The target is a FadR family transcriptional regulator from Nordella sp. HKS 07, or possibly one domain of it. Its site is largely helical, with hydrophobic side chains flanked by polar and charged ones.

Target sequence: MRQVSERTARKSKVKLQAIAGALQPVNAGVAQSVVEQILDLVRTGMLRSGDRLPSERELIEILNISRPSLREAIRALSTLGVVETHHGGGGLCHRP

Starting antibody Fv: VH: QVQLVQSGAEVKKPGASVKVSCKASGYTSPYYSIHWVRQAPGQGLEWIGKIRPGDGKTHFNQKFEDRATLTVDRSTSTVYMELSSLRSEDTAVYYCAKVEALGSAYWGQGTTVTVSS VL: DIQMTQSPSSLSASVGDRVTITCRTSGNILGLLAWYQQKPGKAPKLLIYNAKRLQDAVPSRFSGSGSGTDYTLTISSLQPEDFATYYCQHYFELPLTFGGGTKVEIK

Predicted complex (target, then binder):
Amino acid sequence: MRQVSERTARKSKVKLQAIAGALQPVNAGVAQSVVEQILDLVRTGMLRSGDRLPSERELIEILNISRPSLREAIRALSTLGVVETHHGGGGLCHRP
Amino acid sequence: QVQLVQSGAEVKKPGASVKVSCKASGYTSPYYSIHWVRQAPGQGLEWIGKIRPGDGKTHFNQKFEDRATLTVDRSTSTVYMELSSLRSEDTAVYYCAKVEALGSAYWGQGTTVTVSS
Amino acid sequence: DIQMTQSPSSLSASVGDRVTITCRTSGNILGLLAWYQQKPGKAPKLLIYNAKRLQDAVPSRFSGSGSGTDYTLTISSLQPEDFATYYCQHYFELPLTFGGGTKVEIK
């Protein structure tokens, strides 16, 4: 039980790190670039159903964007059904 | 290969209802939506609404919300669009389309609905 | 609601011409835009999704570009089979809306 739990947690952390590493900073905080990058991760198979995205705070740092621009992008992706937020806030995951 | 096959042409009188079917074959993502779009003769395309077959959740263009109903029969992979209180301006070709978030779109062949006195 | 304004409404061109069709939106749609081709009596066919991604099996002479509120479909070398009406359509928010169409006629 403990080794399976540790292995599952390690696998999730490795996947999250791979996703975060595939994201690129945007110039001038363009929300469209964020939408494009996340959709490209889905298209290439890097982001799959149930995978987690970095938190909003992490995404702001990784992408070098404002919180309003990130929220604009996330709202559009949520309307498309590509992402959803976890209960309790803070986490995002891909939903196809 | 994804295919959407729609029911045949309909001729209706004003005030009647029409129910158009859209049967999906082939398999893609389980999270797809079926959209309904119409095109009046010589006119552009107008979105009616969508249904997610997995849970039956619907969204409608406000213009049609009080007259349009979308339903699904999961056992036959068939979606239905019903439009009530028909008027002559509802004369159009009605299309169903399967849309995935990654821009894949497959369209049915269209169903001509003619509303005339 | 997001309104889609296509221009021109029609055009005539020769085989081999470069054709440009524009779509302007009433609000930022973040590149969530598709281009369709429709021939008489047929259902629309998806050409371009997410503003610039070419749908599978669509010839490479078709390309899309744009951001924010301004989007463009380009046919680099018009072919006889490209006679059709072209529509833009956004999926940024509900309701989904289409442009009024651009009819491309071959001289």

The site spans helical residues from A31 to R43 and from E72 to L80, together with nearby loop and strand residues. Antibody residues carry H: for the heavy chain or L: for the light, numbered sequentially along each chain, and target residues have no prefix. All structures were computed, and every effect reported rests on a structure prediction model's assessment of the interface, not on experiment. Each mutant was built on and compared with the reference, the best design up to that point.

L:L30T/L:G31N ranked far lower than the starting design. In CDR-L1, L:L30 had rested against A31, Q32, V35 and E72, while the backbone of L:G31 hydrogen-bonded to Q32. The mutant could not be placed reliably on the target. Threonine's shorter reach or the loss of glycine's flexibility might have been responsible.

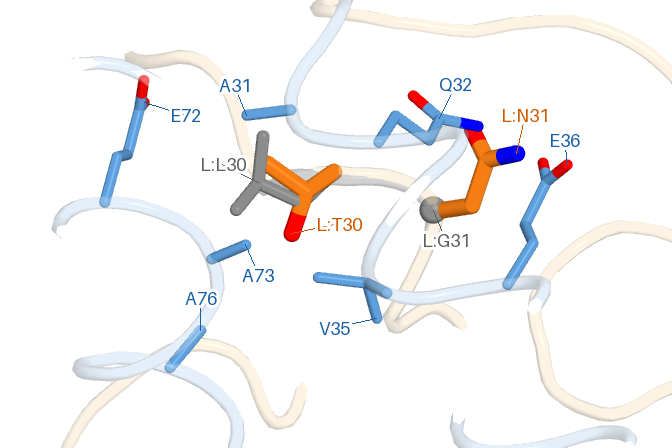
L:L30T/L:G31N laid onto the earlier pose near A31, Q32, V35 and E72, with old side chains gray, new ones orange and target residues blue. Only one of the repeated predictions is pictured each time, with dashes for its possible hydrogen bonds; the description keeps to bonds found in a majority of the models.

L:L30R/L:L32S also came out far behind in the prediction, with no dependable binding mode. L:L32 had lain against V35 and L80, so exchanging both leucines for polar residues probably stripped away the loop's hydrophobic footing.

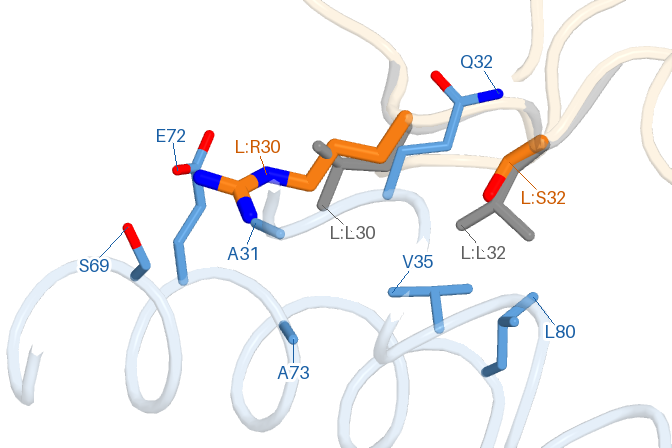
L:L30R/L:L32S laid onto the earlier pose near V35, E72 and L80.

For H:L102V/L:L30H, predicted affinity was much lower, and the pose was again uncertain. Valine shortened the CDR-H3 side chain that had met V42, while histidine put a polar ring where leucine had met A31 and V35. Either could have contributed.

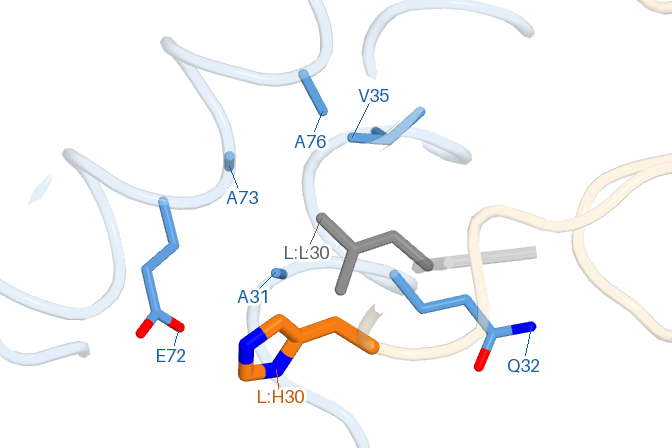
L:L30H beside A31, Q32, V35 and E72.

H:S29M/L:L30F ranked far worse and yielded no trustworthy complex. H:S29, in CDR-H1, had made no stable contact, which cast suspicion on the phenylalanine. Every mutant so far had replaced L:L30, suggesting that leucine's shape mattered as well as its hydrophobicity, although none had changed it alone.

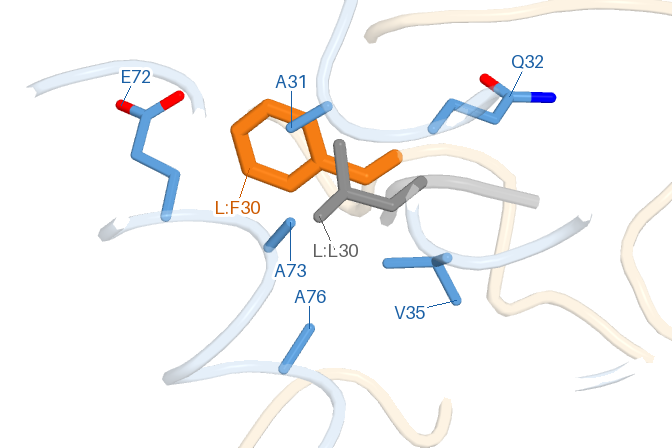
L:L30F beside A31, Q32, V35 and E72.

H:S29D left the ranking essentially unchanged. Neither serine nor aspartate engaged the target consistently, so the added charge had no evident partner. The starting design remained the reference.

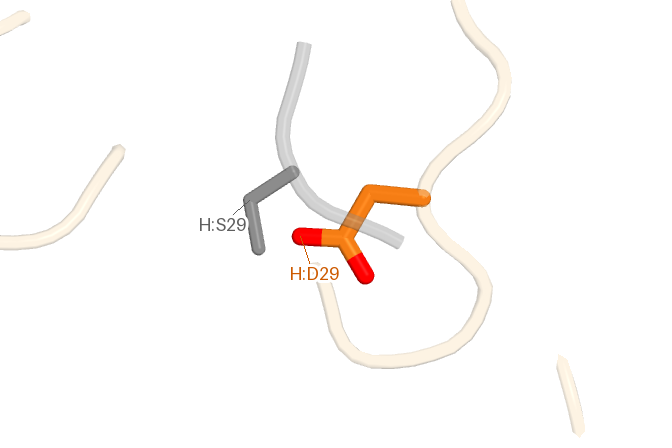
H:S29D, with the old binder laid onto the new pose and no target residue near enough to draw.

L:N50L was predicted to weaken binding and was not kept. In CDR-L2, asparagine had only grazed L39, whereas leucine packed against it. This apparently favorable hydrophobic contact did not account for the decline.

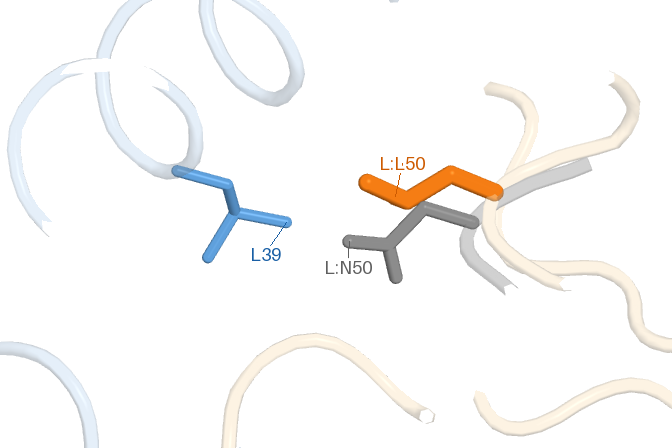
L:N50L next to L39.

H:G54E/H:A101I ranked better and became the reference. Neither original residue had held a lasting contact, nor did the new glutamate in CDR-H2. The isoleucine, however, extended from CDR-H3 to G81 and V82. Added nonpolar packing was a plausible source of the gain, though the mutations were not tested separately.

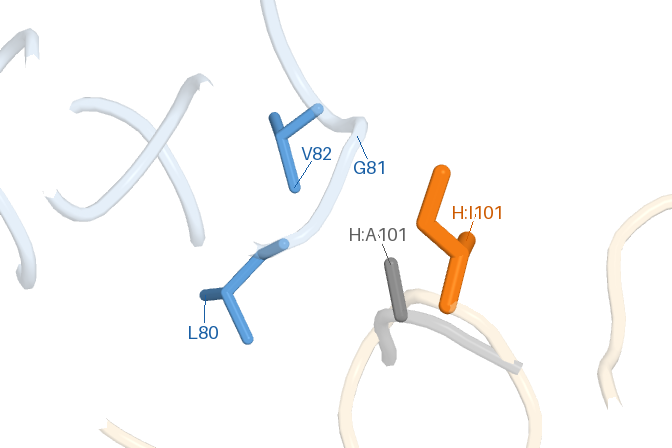
H:A101I near L80, G81 and V82.

With L:L32H, predicted affinity fell sharply and no reliable pose emerged. The leucine had packed against L80. Burying a polar imidazole on this hydrophobic surface probably cost favorable interactions with water without supplying replacements, consistent with the earlier mutant carrying serine here.

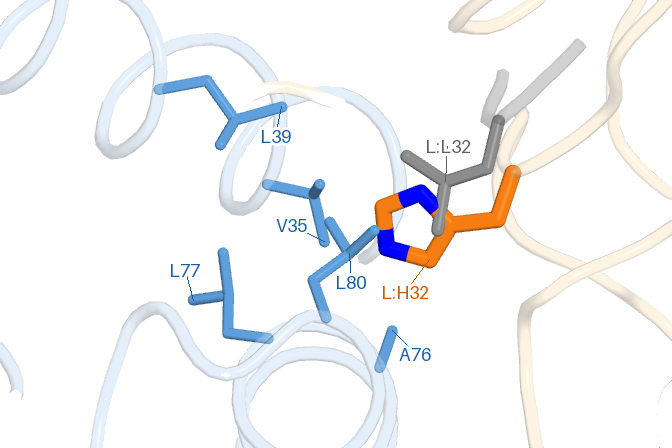
L:L32H among V35, L39, A76 and L80.

H:I101W/L:R53Y ranked below the reference. Tryptophan contacted V42, L80 and V82, where isoleucine had met G81 and V82. In CDR-L2, tyrosine reduced the salt bridge with D40 to a hydrogen bond, though it also removed a positive charge near R43. The framework residue L:G66 lost its backbone hydrogen bond to Q32. The larger ring may not have repaid these polar losses.

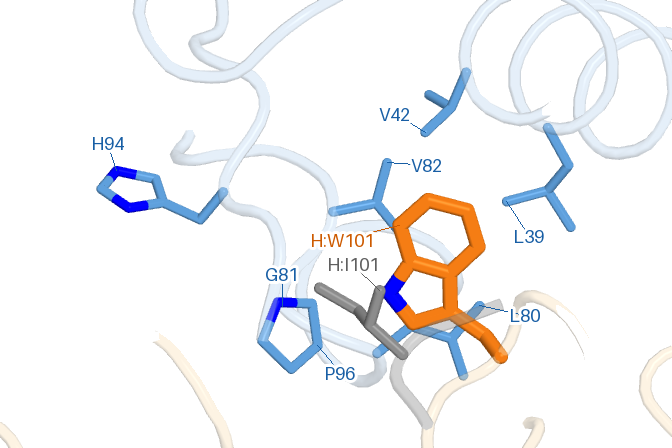
H:I101W near V42, L80 and V82.

L:Y91H/L:F92Y came out ahead in the prediction and was carried forward. In CDR-L3, histidine preserved the contact with L80. L:Y92 still covered A76, as phenylalanine had, but also packed against R75 and hydrogen-bonded to it, while L:L94 settled against T79. These gains apparently outweighed the loss of H:I101 packing on G81, the L:K52 salt bridge to E36 and the L:G66 bond to Q32. Neither mutation could be credited alone.

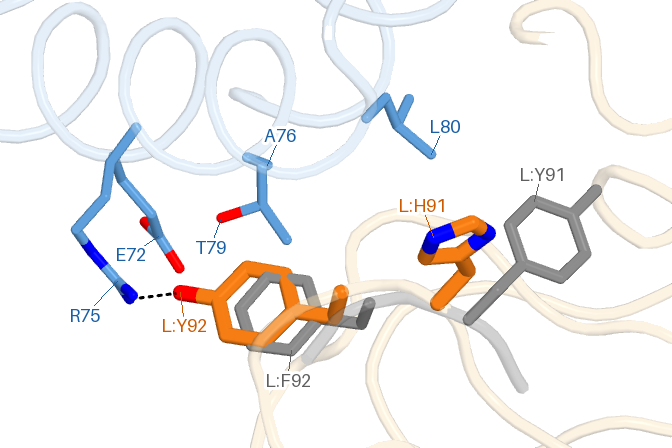
L:Y91H/L:F92Y near R75, A76, T79 and L80.

H:L102V ranked level with the new reference and was not adopted. Leucine had spanned L39, V42 and R43, and the shorter valine gave up L39. L:Y92 also lost its packing on R75, but the contacts forfeited in the preceding step returned, perhaps balancing the exchange.

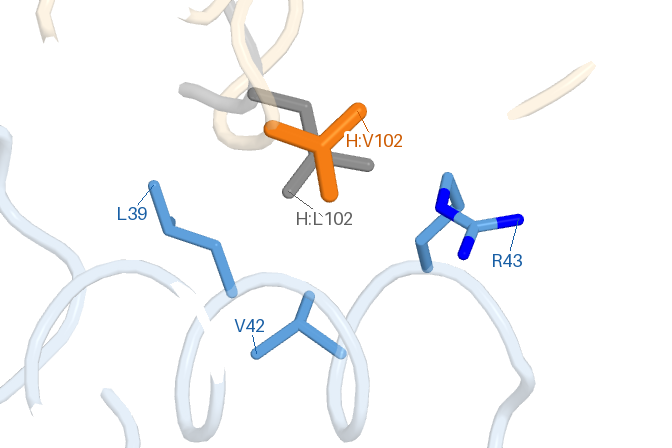
H:L102V facing L39, V42 and R43.

L:L32I was predicted to strengthen binding and became the reference. Both isomers packed against V35 and L80, but with isoleucine present, L:Y92 gained a backbone hydrogen bond to R75. Unlike serine or histidine, isoleucine preserved the aliphatic character of the position, and its branching closer to the backbone may have seated the neighboring loops better.

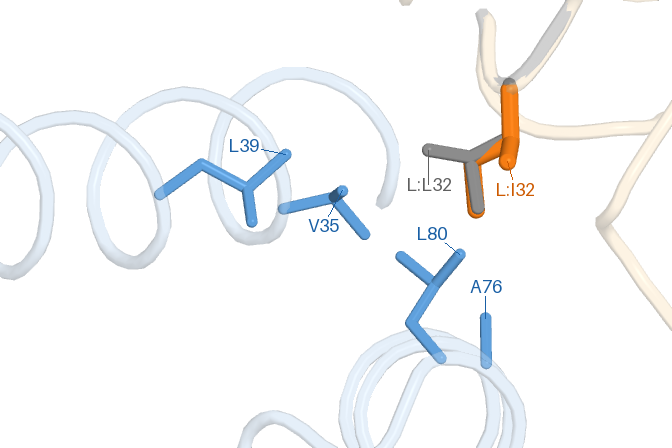
L:L32I among V35, L39, A76 and L80.

L:G31N/L:Y92L ranked much lower. Tyrosine had hydrogen-bonded to E72 and R75 and packed against R75 and A76, whereas leucine merely brushed A76 and T79. Asparagine touched Q32 without retaining glycine's backbone bond. L:L30 also lost V35, and the framework residue L:G68 lost its backbone bond to Q32. Weakening the contacts of both light-chain loops together probably explained the size of the drop.

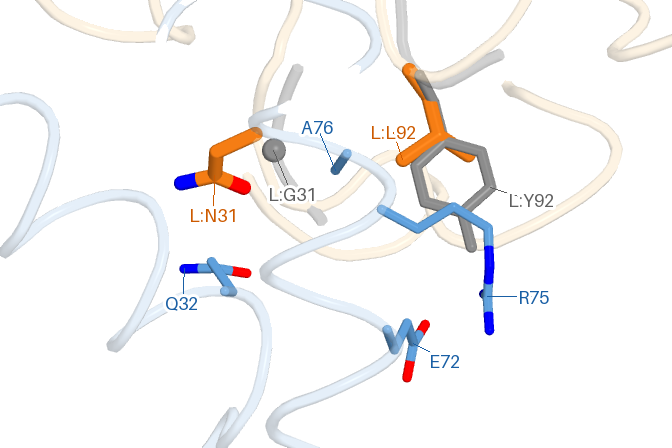
L:G31N/L:Y92L near Q32, E72, R75 and A76.

H:L102V, now made in the reference containing L:I32, ranked worse. Valine still reached L39, V42 and R43, but H:K50 lost its hydrogen bond to the T79 backbone, and L:Y92 its backbone bond to R75. New contacts from H:I101 to V82 and L:G66 to Q32 apparently did not compensate. A mutation tolerated in one background could thus be costly in a close relative.

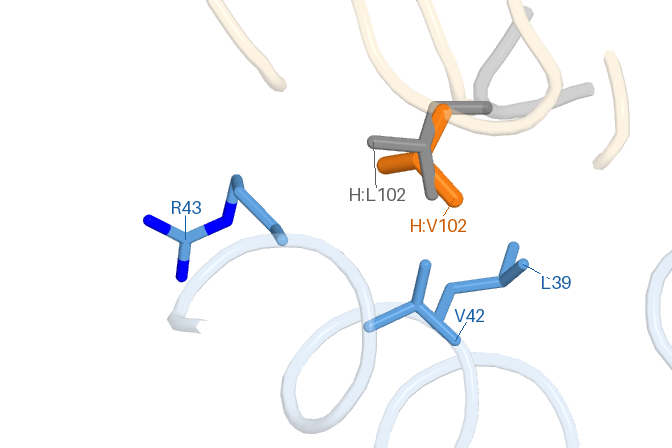
H:L102V beside L39, V42 and R43.

Predicted affinity was lower for H:I101S/H:L102I. H:I101 had by then made only glancing contacts, including G81 and V82, and serine packed against L80 instead. At H:102, isoleucine kept V42 but relinquished L39 and R43. Together with the valine results, this hinted that leucine's shape suited the patch, although the serine may have shared the cost.

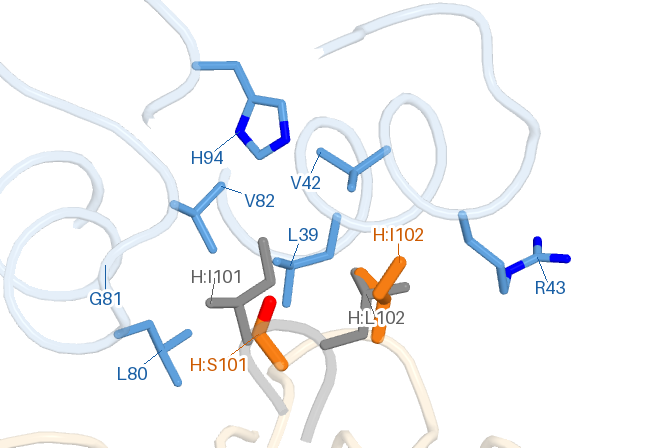
H:I101S/H:L102I near L39, V42, R43 and L80.

L:E93S made no appreciable difference to the ranking and was not retained. Both side chains in this CDR-L3 position only skimmed R75 and T79, so the glutamate's charge seemed to contribute little despite the nearby arginine.

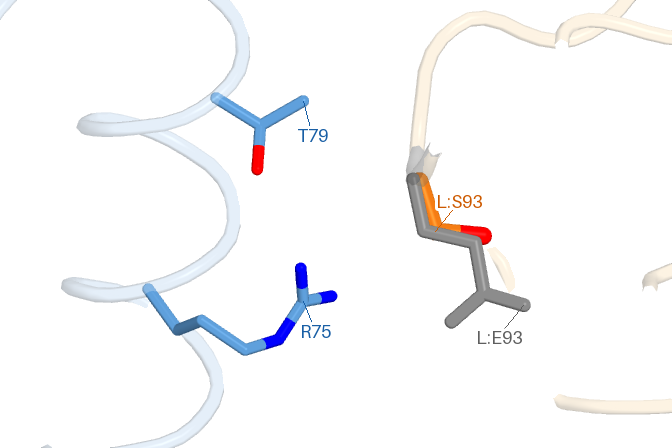
L:E93S near R75 and T79.

H:R52Y/L:G31E ranked about even with the reference, which stayed in place. In CDR-H2, tyrosine preserved packing against R95 while removing a like-charge pairing. Glutamate packed against Q32 and hydrogen-bonded to it, replacing glycine's backbone bond. H:I101 gained G81 and V82, and L:R53 a salt bridge to E36, but L:L30 lost V35, and the backbone bonds from L:G68 to Q32 and L:Y92 to R75 disappeared. Gains and losses seemed to cancel, and glycine was evidently not indispensable at L:31.

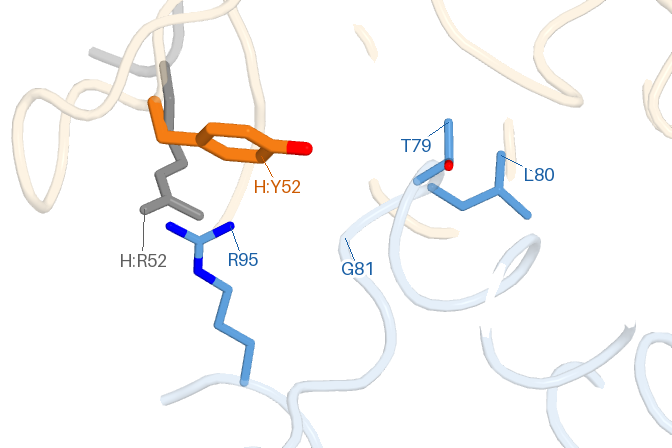
H:R52Y near T79, G81 and R95.

H:Y31N/L:Y92F came out behind in the prediction. In CDR-H1, tyrosine had rested on S49, whereas asparagine only grazed R95 and P96. L:F92 retained A76 but lost the hydrogen bonds to E72 and R75 and the packing on R75. This supported a role for the tyrosine hydroxyl, although the heavy-chain mutation prevented a clean attribution.

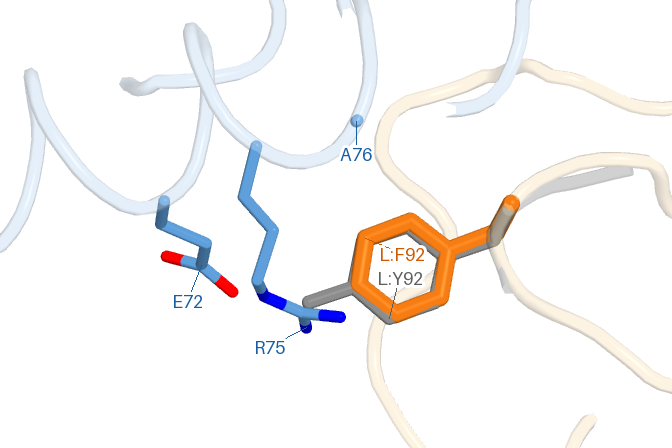
L:Y92F beside E72, R75 and A76.

The best design overall combined H:G54E/H:A101I, L:Y91H/L:F92Y and L:L32I. It ranked far above the starting design and had a confidently predicted interface, in which H:E54 now formed a salt bridge with R95.

Final antibody Fv: VH: QVQLVQSGAEVKKPGASVKVSCKASGYTSPYYSIHWVRQAPGQGLEWIGKIRPEDGKTHFNQKFEDRATLTVDRSTSTVYMELSSLRSEDTAVYYCAKVEILGSAYWGQGTTVTVSS VL: DIQMTQSPSSLSASVGDRVTITCRTSGNILGILAWYQQKPGKAPKLLIYNAKRLQDAVPSRFSGSGSGTDYTLTISSLQPEDFATYYCQHHYELPLTFGGGTKVEIK

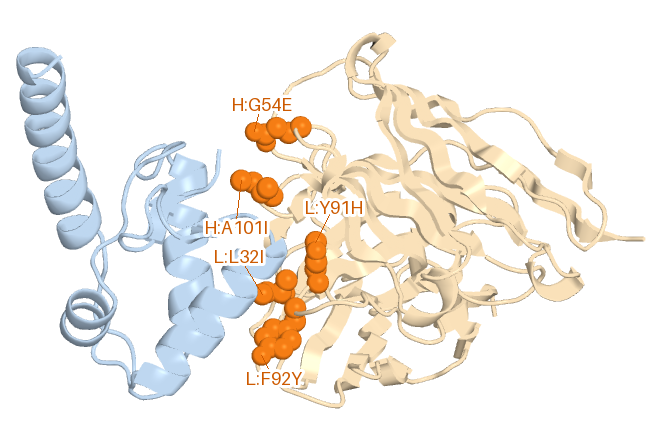
The final complex, with the target pale blue, the binder pale orange and side chains differing from the start shown as orange spheres.

For this target, the predictions favored aliphatic side chains on the hydrophobic helical surface: leucine at L:30 against A31 and V35, isoleucine at L:32 against V35 and L80, and leucine at H:102 across L39, V42 and R43. At L:92 they favored tyrosine, able both to cover A76 and to hydrogen-bond with E72 and R75. L:H91 on L80 and L:L94 on T79 extended this packing, and the best design kept isoleucine at H:101, though its contacts were variable.

Polar partners surrounded that core, with L:R53 paired to D40, H:E54 to R95, H:K50 to the T79 backbone, and the backbones of L:G31 and L:G68 to Q32. The substitutions tried at H:29 and L:93 mattered little. The predictions argued against polar residues at L:32 and against leucine at L:50, and, from combined mutations only, against replacing L:L30 or L:Y92. Extra hydrophobic contact did not reliably rank higher, and designs generally fared best when the fitted core and its surrounding hydrogen bonds were preserved together.